User: The target is 8-oxo-dGTP diphosphatase from Bacillales.

Target sequence: MNEFKVVVKGVLIKNNRLLIVQRSQIETVGAGTWETVGGNLHFGESFETALKREFSEEVGLNITVKNQLFSTTFHTSKTRQIVLLTFLCDTKEEQITVSDEHEQYLWATKDDLLTLLPQEIIEDFSQHNVLDLLN

Starting minibinder: MRRVKERSRQRYPEGIASDFVIDEDGNNYIFMFVDGEAVALLAINSKGVARQLEPDDPEFRELVEELLAQ

The two are predicted to dock like this:
Amino acid sequence: MNEFKVVVKGVLIKNNRLLIVQRSQIETVGAGTWETVGGNLHFGESFETALKREFSEEVGLNITVKNQLFSTTFHTSKTRQIVLLTFLCDTKEEQITVSDEHEQYLWATKDDLLTLLPQEIIEDFSQHNVLDLLN
Amino acid sequence: MRRVKERSRQRYPEGIASDFVIDEDGNNYIFMFVDGEAVALLAINSKGVARQLEPDDPEFRELVEELLAQ
């Protein structure tokens, strides 16, 4: 059975920094890795609803979803494919409250991103000029 | 007729490939290929409503012909 899973991610920039979160060490997948905020698109959700939900749940922020920056896809098996859609977001809020699913957060500089993010994410960001959104 | 704004192909091991298509209205179409055959399609409209189509769906062939021929 061929299956697609849709994941939405938010590039949230404030004060020339990009919000990233570190997955909890107790997670079964990707423990301790840094990533942008996001998650599965639930059946029937819009991109906007899903991103607002994920940011509220994961970091306690209300955000505005702006334009789609890029989309990628990858296979987790011969019959299972993840579709990843990444959107630009902003917020007027500053206070972060990370959920139990994450160890910590960081308002990352460009150098922080290059140091902390997995290579696959940095390659996507570079190919799609996401790092250019920061000075 | 849907007009393609952007199209790319990504290839993976074992005969797997995907075509990523975005039309001028902002709809996303992701075609999965195995050994050169389109075996699944995910259509996501500009608001995020997703539906998966299989080869036996008449709309699947229509979208293959309309989008992948461009």

All structures and outcomes here are model predictions, so experiments might show something different.

Does I16Y/Q52M improve the binder's fit to the target?

Expert: No, predicted binding worsens. Neither version can be placed reliably on the target, so there are no contacts to explain why. The starting design remains the template.

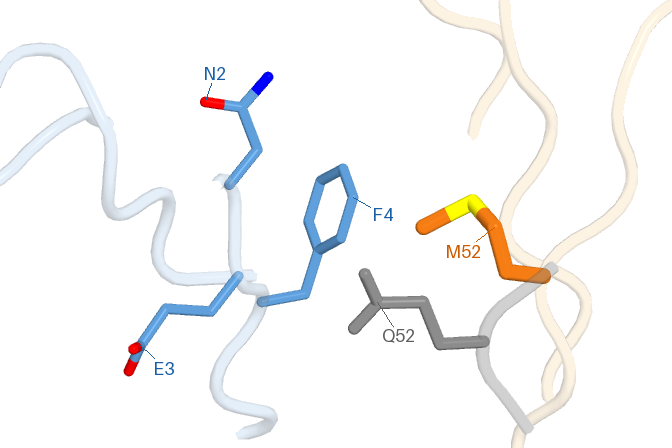
Q52M is shown with the old side chain in gray, the new one in orange, and target Asn2, Glu3 and Phe4 in blue. Throughout, dashed lines are the polar contacts of just the one model drawn; the text counts only contacts that most of the models share.

User: How does I16L/L41R change affinity?

Expert: It is predicted to lower it. The binder's placement is again uncertain, leaving the cause open, and the template stays.

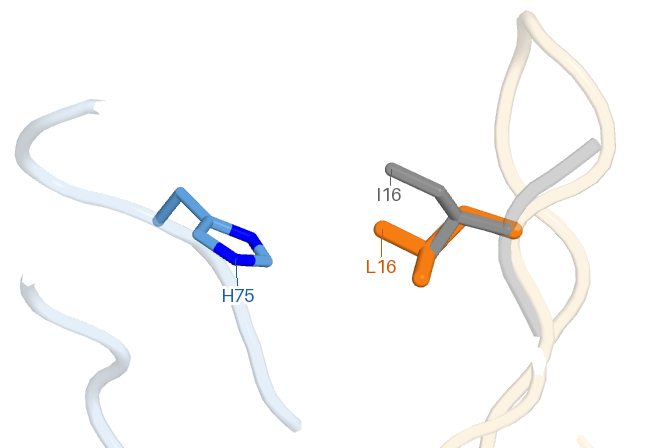
I16L is shown near target His75, with the old binder overlaid on the new pose.

User: Is S8Q worth making?

Expert: Probably, yes. A gain in binding is predicted. The binder now has a defined pose, with Gln8 on its first strand hydrogen bonding to the backbone of target Ser71. Glutamine's longer reach may make that possible. S8Q enters the template.

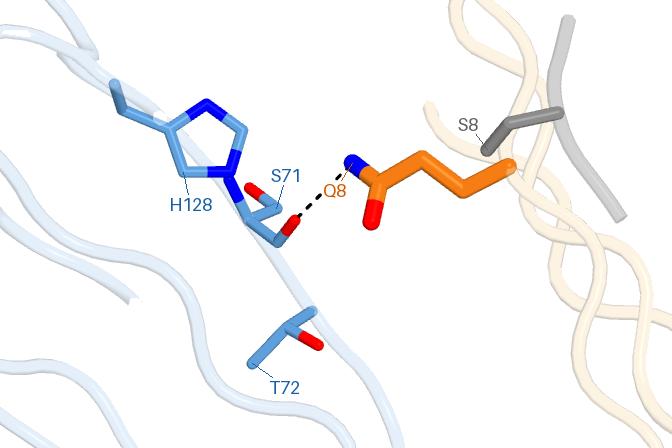
S8Q is shown with target Ser71, Thr72 and His128.

User: Does S46A/A50Q improve complementarity?

Expert: Yes, predicted binding improves greatly. Binder loop residue 46 only grazes target Phe47 either way. On the fifth strand, Ala50 has no consistent contact, whereas Gln50 rests against target Val6 and Leu41 and hydrogen bonds to the latter's backbone. That suggests a source for the gain, though neither mutation is tested alone. Both are kept.

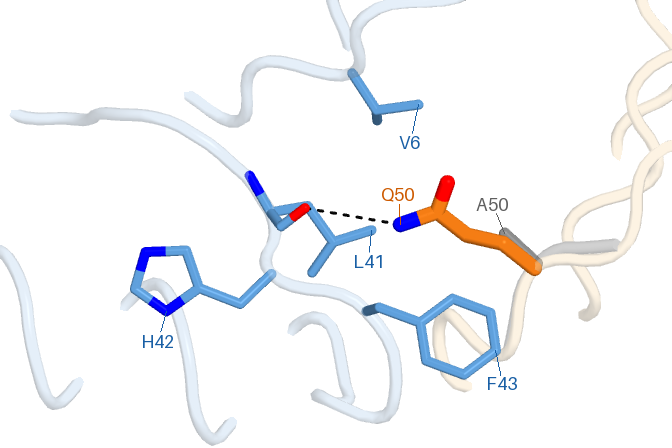
A50Q is shown with target Val6, Leu41, His42 and Phe43.

User: What does Q10N/Y12E do to affinity?

Expert: It is predicted to fall sharply. On the binder's first strand, Gln10 brushes target Thr72 and Thr73, and Asn10 only Thr73. Glu12 still lies against target Phe74 and His75, but trades tyrosine's hydrogen bond to the Thr73 backbone for bonds to His75. Binder Gln50 also loses its hydrogen bond. The new bonds may be poor compensation, and the template stays.

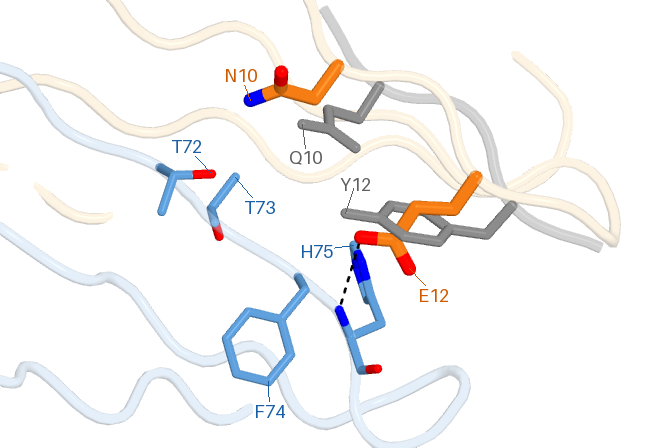
Q10N/Y12E is shown with target Thr72 through His75.

User: I'm thinking about Y12F. Worth it?

Expert: Probably not on this template; binding is predicted to fall steeply. Phe12 lies against target Thr73, Phe74 and His75, but the bond to the Thr73 backbone goes with the hydroxyl. Binder Phe20 loses contact with target Val83, and binder Lys47 and Gln50 lose their bonds to the target backbone. These losses may outweigh a new hydrogen bond from binder Ser18 to target Gln81. The mutation is set aside.

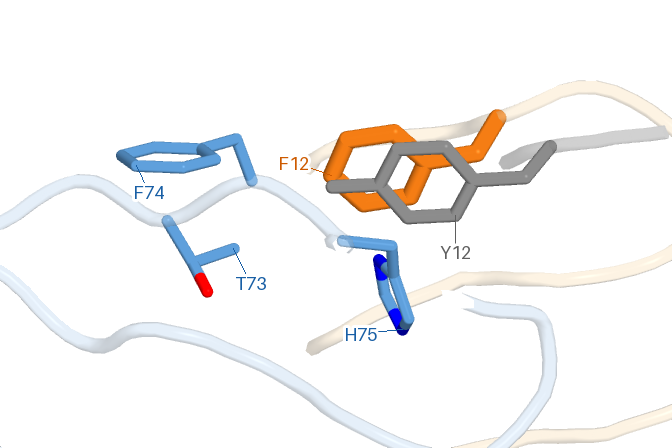
Y12F is shown with target Thr73, Phe74 and His75.

User: Does A40V improve the fit?

Expert: No, predicted binding is much worse. Ala40, on the binder's fourth strand, sits against target Phe4, and with valine the binder has no reliable placement. There may be too little room for a branched side chain. Ala40 stays.

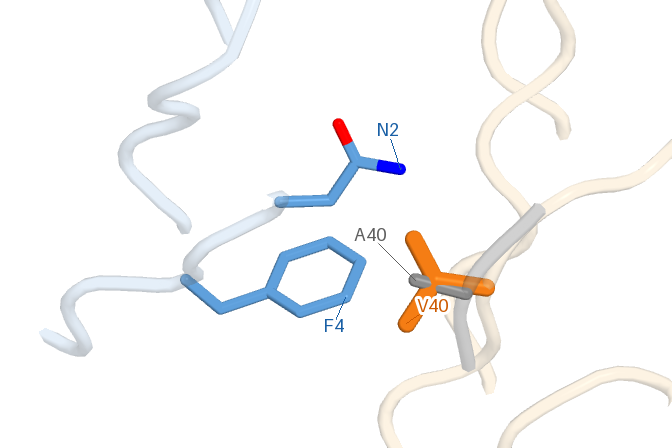
A40V is shown with target Asn2 and Phe4.

User: How does Q10K change affinity?

Expert: It is expected to raise it. Where Gln10 only skims the target, Lys10 hydrogen bonds to target Thr72 and the Thr73 backbone, perhaps because its long, flexible chain can position a donor there. Binder Gln8 also gains packing and a hydrogen bond with Thr72. Q10K joins the template.

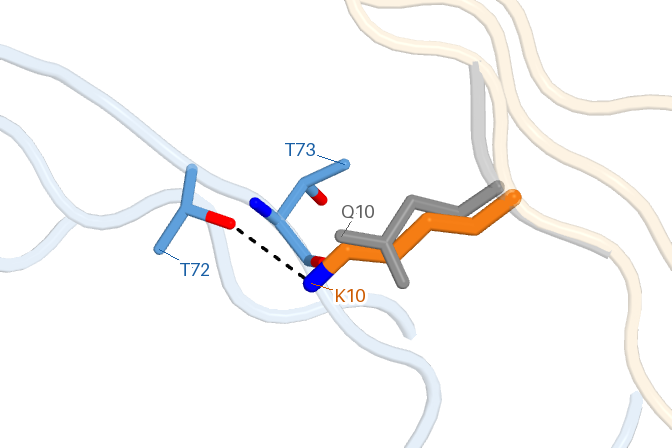
Q10K is shown with target Thr72 and Thr73.

User: Would K10R/Y12H be worthwhile?

Expert: Probably not; a large drop in binding is predicted. Arg10 keeps the bond to target Thr72 and adds a salt bridge to target Asp124, while His12 stays against target Phe74 and His75. However, both positions lose their bonds to the Thr73 backbone, which may matter more than the added charge pair. Binder Gln8 and Ile30 also let go of Thr72 and Thr73, respectively. Neither mutation is kept.

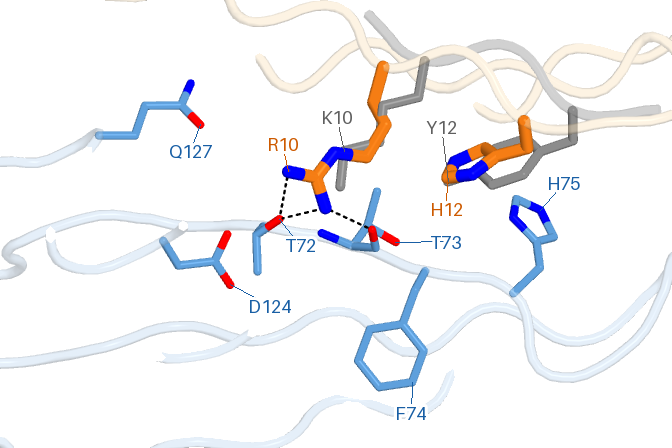
K10R/Y12H is shown with target Thr72 through His75, Asp124 and Gln127.

User: Does N28T improve complementarity?

Expert: No, modelled binding worsens greatly. Asn28, on the binder's third strand, hydrogen bonds to target Gln68, whereas Thr28 merely brushes target Leu85. Threonine may lack the amide's reach. Binder Ser18 gains bonds to target His75 and Gln81, but binder Gln8 loses target Thr72 and binder Phe20 loses target Val83. Asn28 stays.

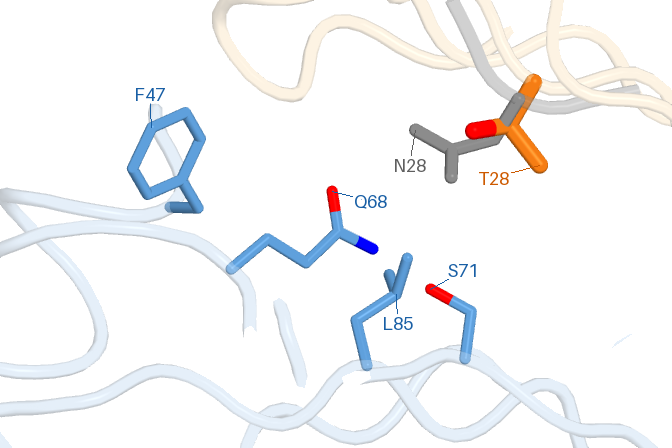
N28T is shown with target Phe47, Gln68, Ser71 and Leu85.

User: How does K10T/Y12E affect affinity?

Expert: It is predicted to lower it greatly. The shorter Thr10 loses lysine's hydrogen bonds and hardly reaches target Thr73. Glu12 contacts target His75 and bonds to its backbone, giving up tyrosine's hold on target Thr73 and Phe74. Again neither position bonds to the Thr73 backbone, a plausible cost. The template is unchanged.

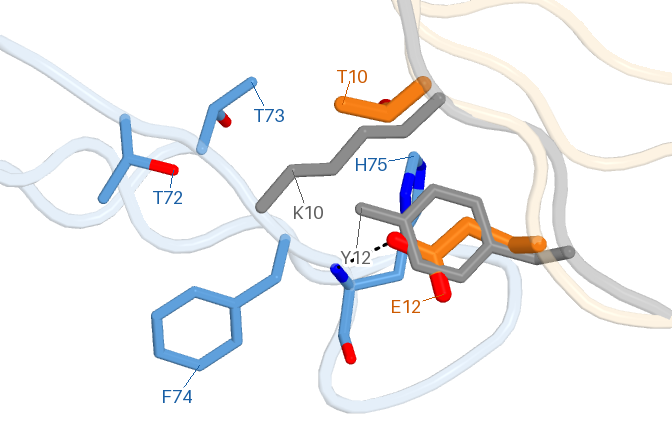
K10T/Y12E is shown with target Thr72 through His75.

User: What about Y12F/F20M? Worth it?

Expert: Probably, yes. Stronger binding is predicted, and both mutations are kept. Phe12 gives up tyrosine's hydrogen bond and rests on target Thr73, Phe74 and His75. On the second strand, Met20 keeps Phe20's contacts with target Thr72 and Thr73 but not Ser71 or Val83. Binder Ser18 gains a bond to target Gln81, as it also does in several losing steps, while binder Gln8 loses Thr72 and binder Ile30 loses Thr73.

These contacts don't explain the gain. Y12F alone fares badly on the earlier template, so Lys10's bond to Thr73 may now make the hydroxyl dispensable, or flexible Met20 may help the ring settle.

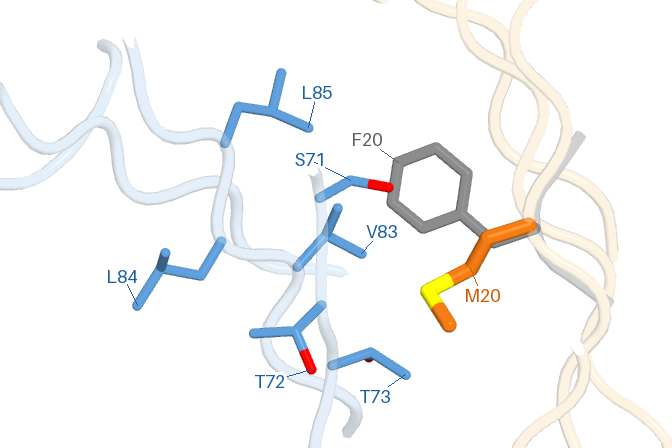
F20M is shown with target Ser71 through Thr73 and Val83 through Leu85.

User: Does I30T/L41Y improve the fit?

Expert: No, computed binding is far weaker. Thr30, on the binder's third strand, touches target Phe4 and Val83 as isoleucine does, and binder residue 41, on the fourth, only grazes Phe4 either way. No lost contact explains the drop, though a hydroxyl may suit this hydrophobic patch poorly. The template stays.

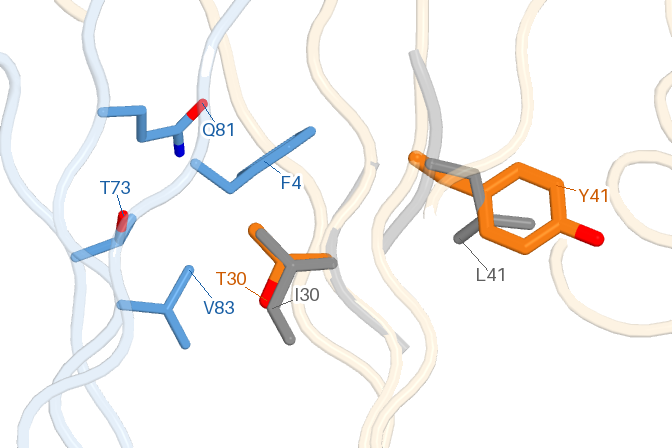
I30T/L41Y is shown with target Phe4, Thr73, Gln81 and Val83.

User: How does I30F/L41M change affinity?

Expert: It is predicted to stay about the same. Phe30 keeps target Val83 and trades Phe4 for Ser71 and Leu85, while binder Met41 remains marginal. Elsewhere, gains such as a bond from binder Gln8 to target Gln127 come with the loss of binder Met32's contact with target Gln81. The changes may cancel, and neither mutation is kept.

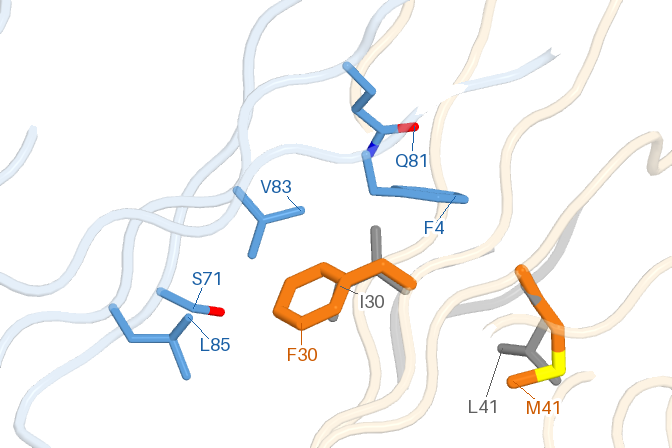
I30F/L41M is shown with target Phe4, Ser71, Gln81, Val83 and Leu85.

User: Is I30V/Q50M worth making?

Expert: Not for binding; little change is expected. Val30 meets target Phe4 and Val83 just as Ile30 does. Met50 still covers target Val6 and Leu41 without glutamine's hydrogen bond, suggesting that packing does much of the work there. The template stays.

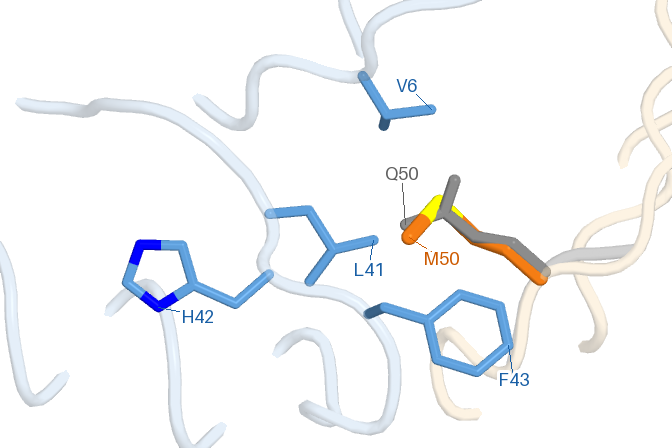
Q50M is shown with target Val6, Leu41, His42 and Phe43.

User: Does M32K/V49L improve complementarity?

Expert: Yes, predicted binding improves. On the binder's third strand, Met32 lies against target Asn2, Phe4, His75 and Gln81. Lys32 keeps only Asn2 of these, but hydrogen bonds to it and to the backbone of target Lys78. On the fifth strand, Leu49 reaches target Gly44, where Val49 has no lasting contact. Binder Ala40 also picks up Asn2. Either mutation could be responsible, and both are kept.

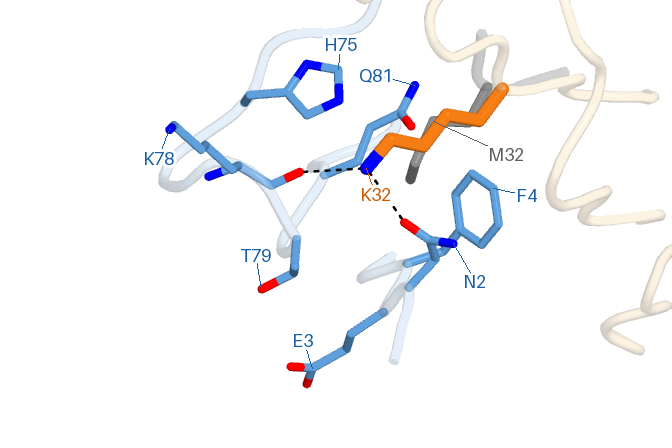
M32K is shown with nearby target residues including Asn2, Phe4, His75, Lys78 and Gln81.

User: Which design is best overall?

Expert: The one carrying S8Q/Q10K/Y12F/F20M/M32K/S46A/V49L/A50Q. It has a confidently modelled interface and is predicted to bind far better than the start.

Its sequence: MRRVKERQRKRFPEGIASDMVIDEDGNNYIFKFVDGEAVALLAINAKGLQRQLEPDDPEFRELVEELLAQ

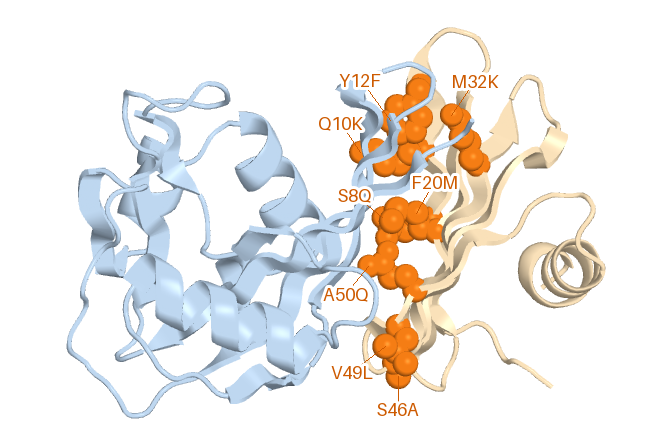
The final complex is shown with the target in pale blue, the binder in pale orange and the mutated side chains as orange spheres.

User: What does this target want from a binder?

Expert: The predictions favor long hydrogen bond donors along the target strand from Ser71 to Thr73, supplied by binder Gln8 and Lys10. Beside them, they favor an aromatic ring at binder position 12 against target Phe74 and His75: tyrosine, or phenylalanine in the company of Lys10 and Met20. Other polar links join binder Asn28 to target Gln68, binder Lys32 to target Asn2 and Lys78, and binder Glu14 to that same lysine.

Around target Phe4 and Val83, they favor a small residue at binder position 40 and a hydrophobic one at 30, where size seems flexible. Binder position 50 appears to need enough length to cover target Val6 and Leu41, with Leu49 alongside reaching target Gly44.

They disfavor valine at binder position 40, threonine at 28, and the tested pairs that put glutamate or histidine at 12 or threonine at 30. Every step that leaves both 10 and 12 without a bond to the target's Thr73 backbone, where the template has one, is predicted to weaken binding greatly, even when new polar contacts form nearby.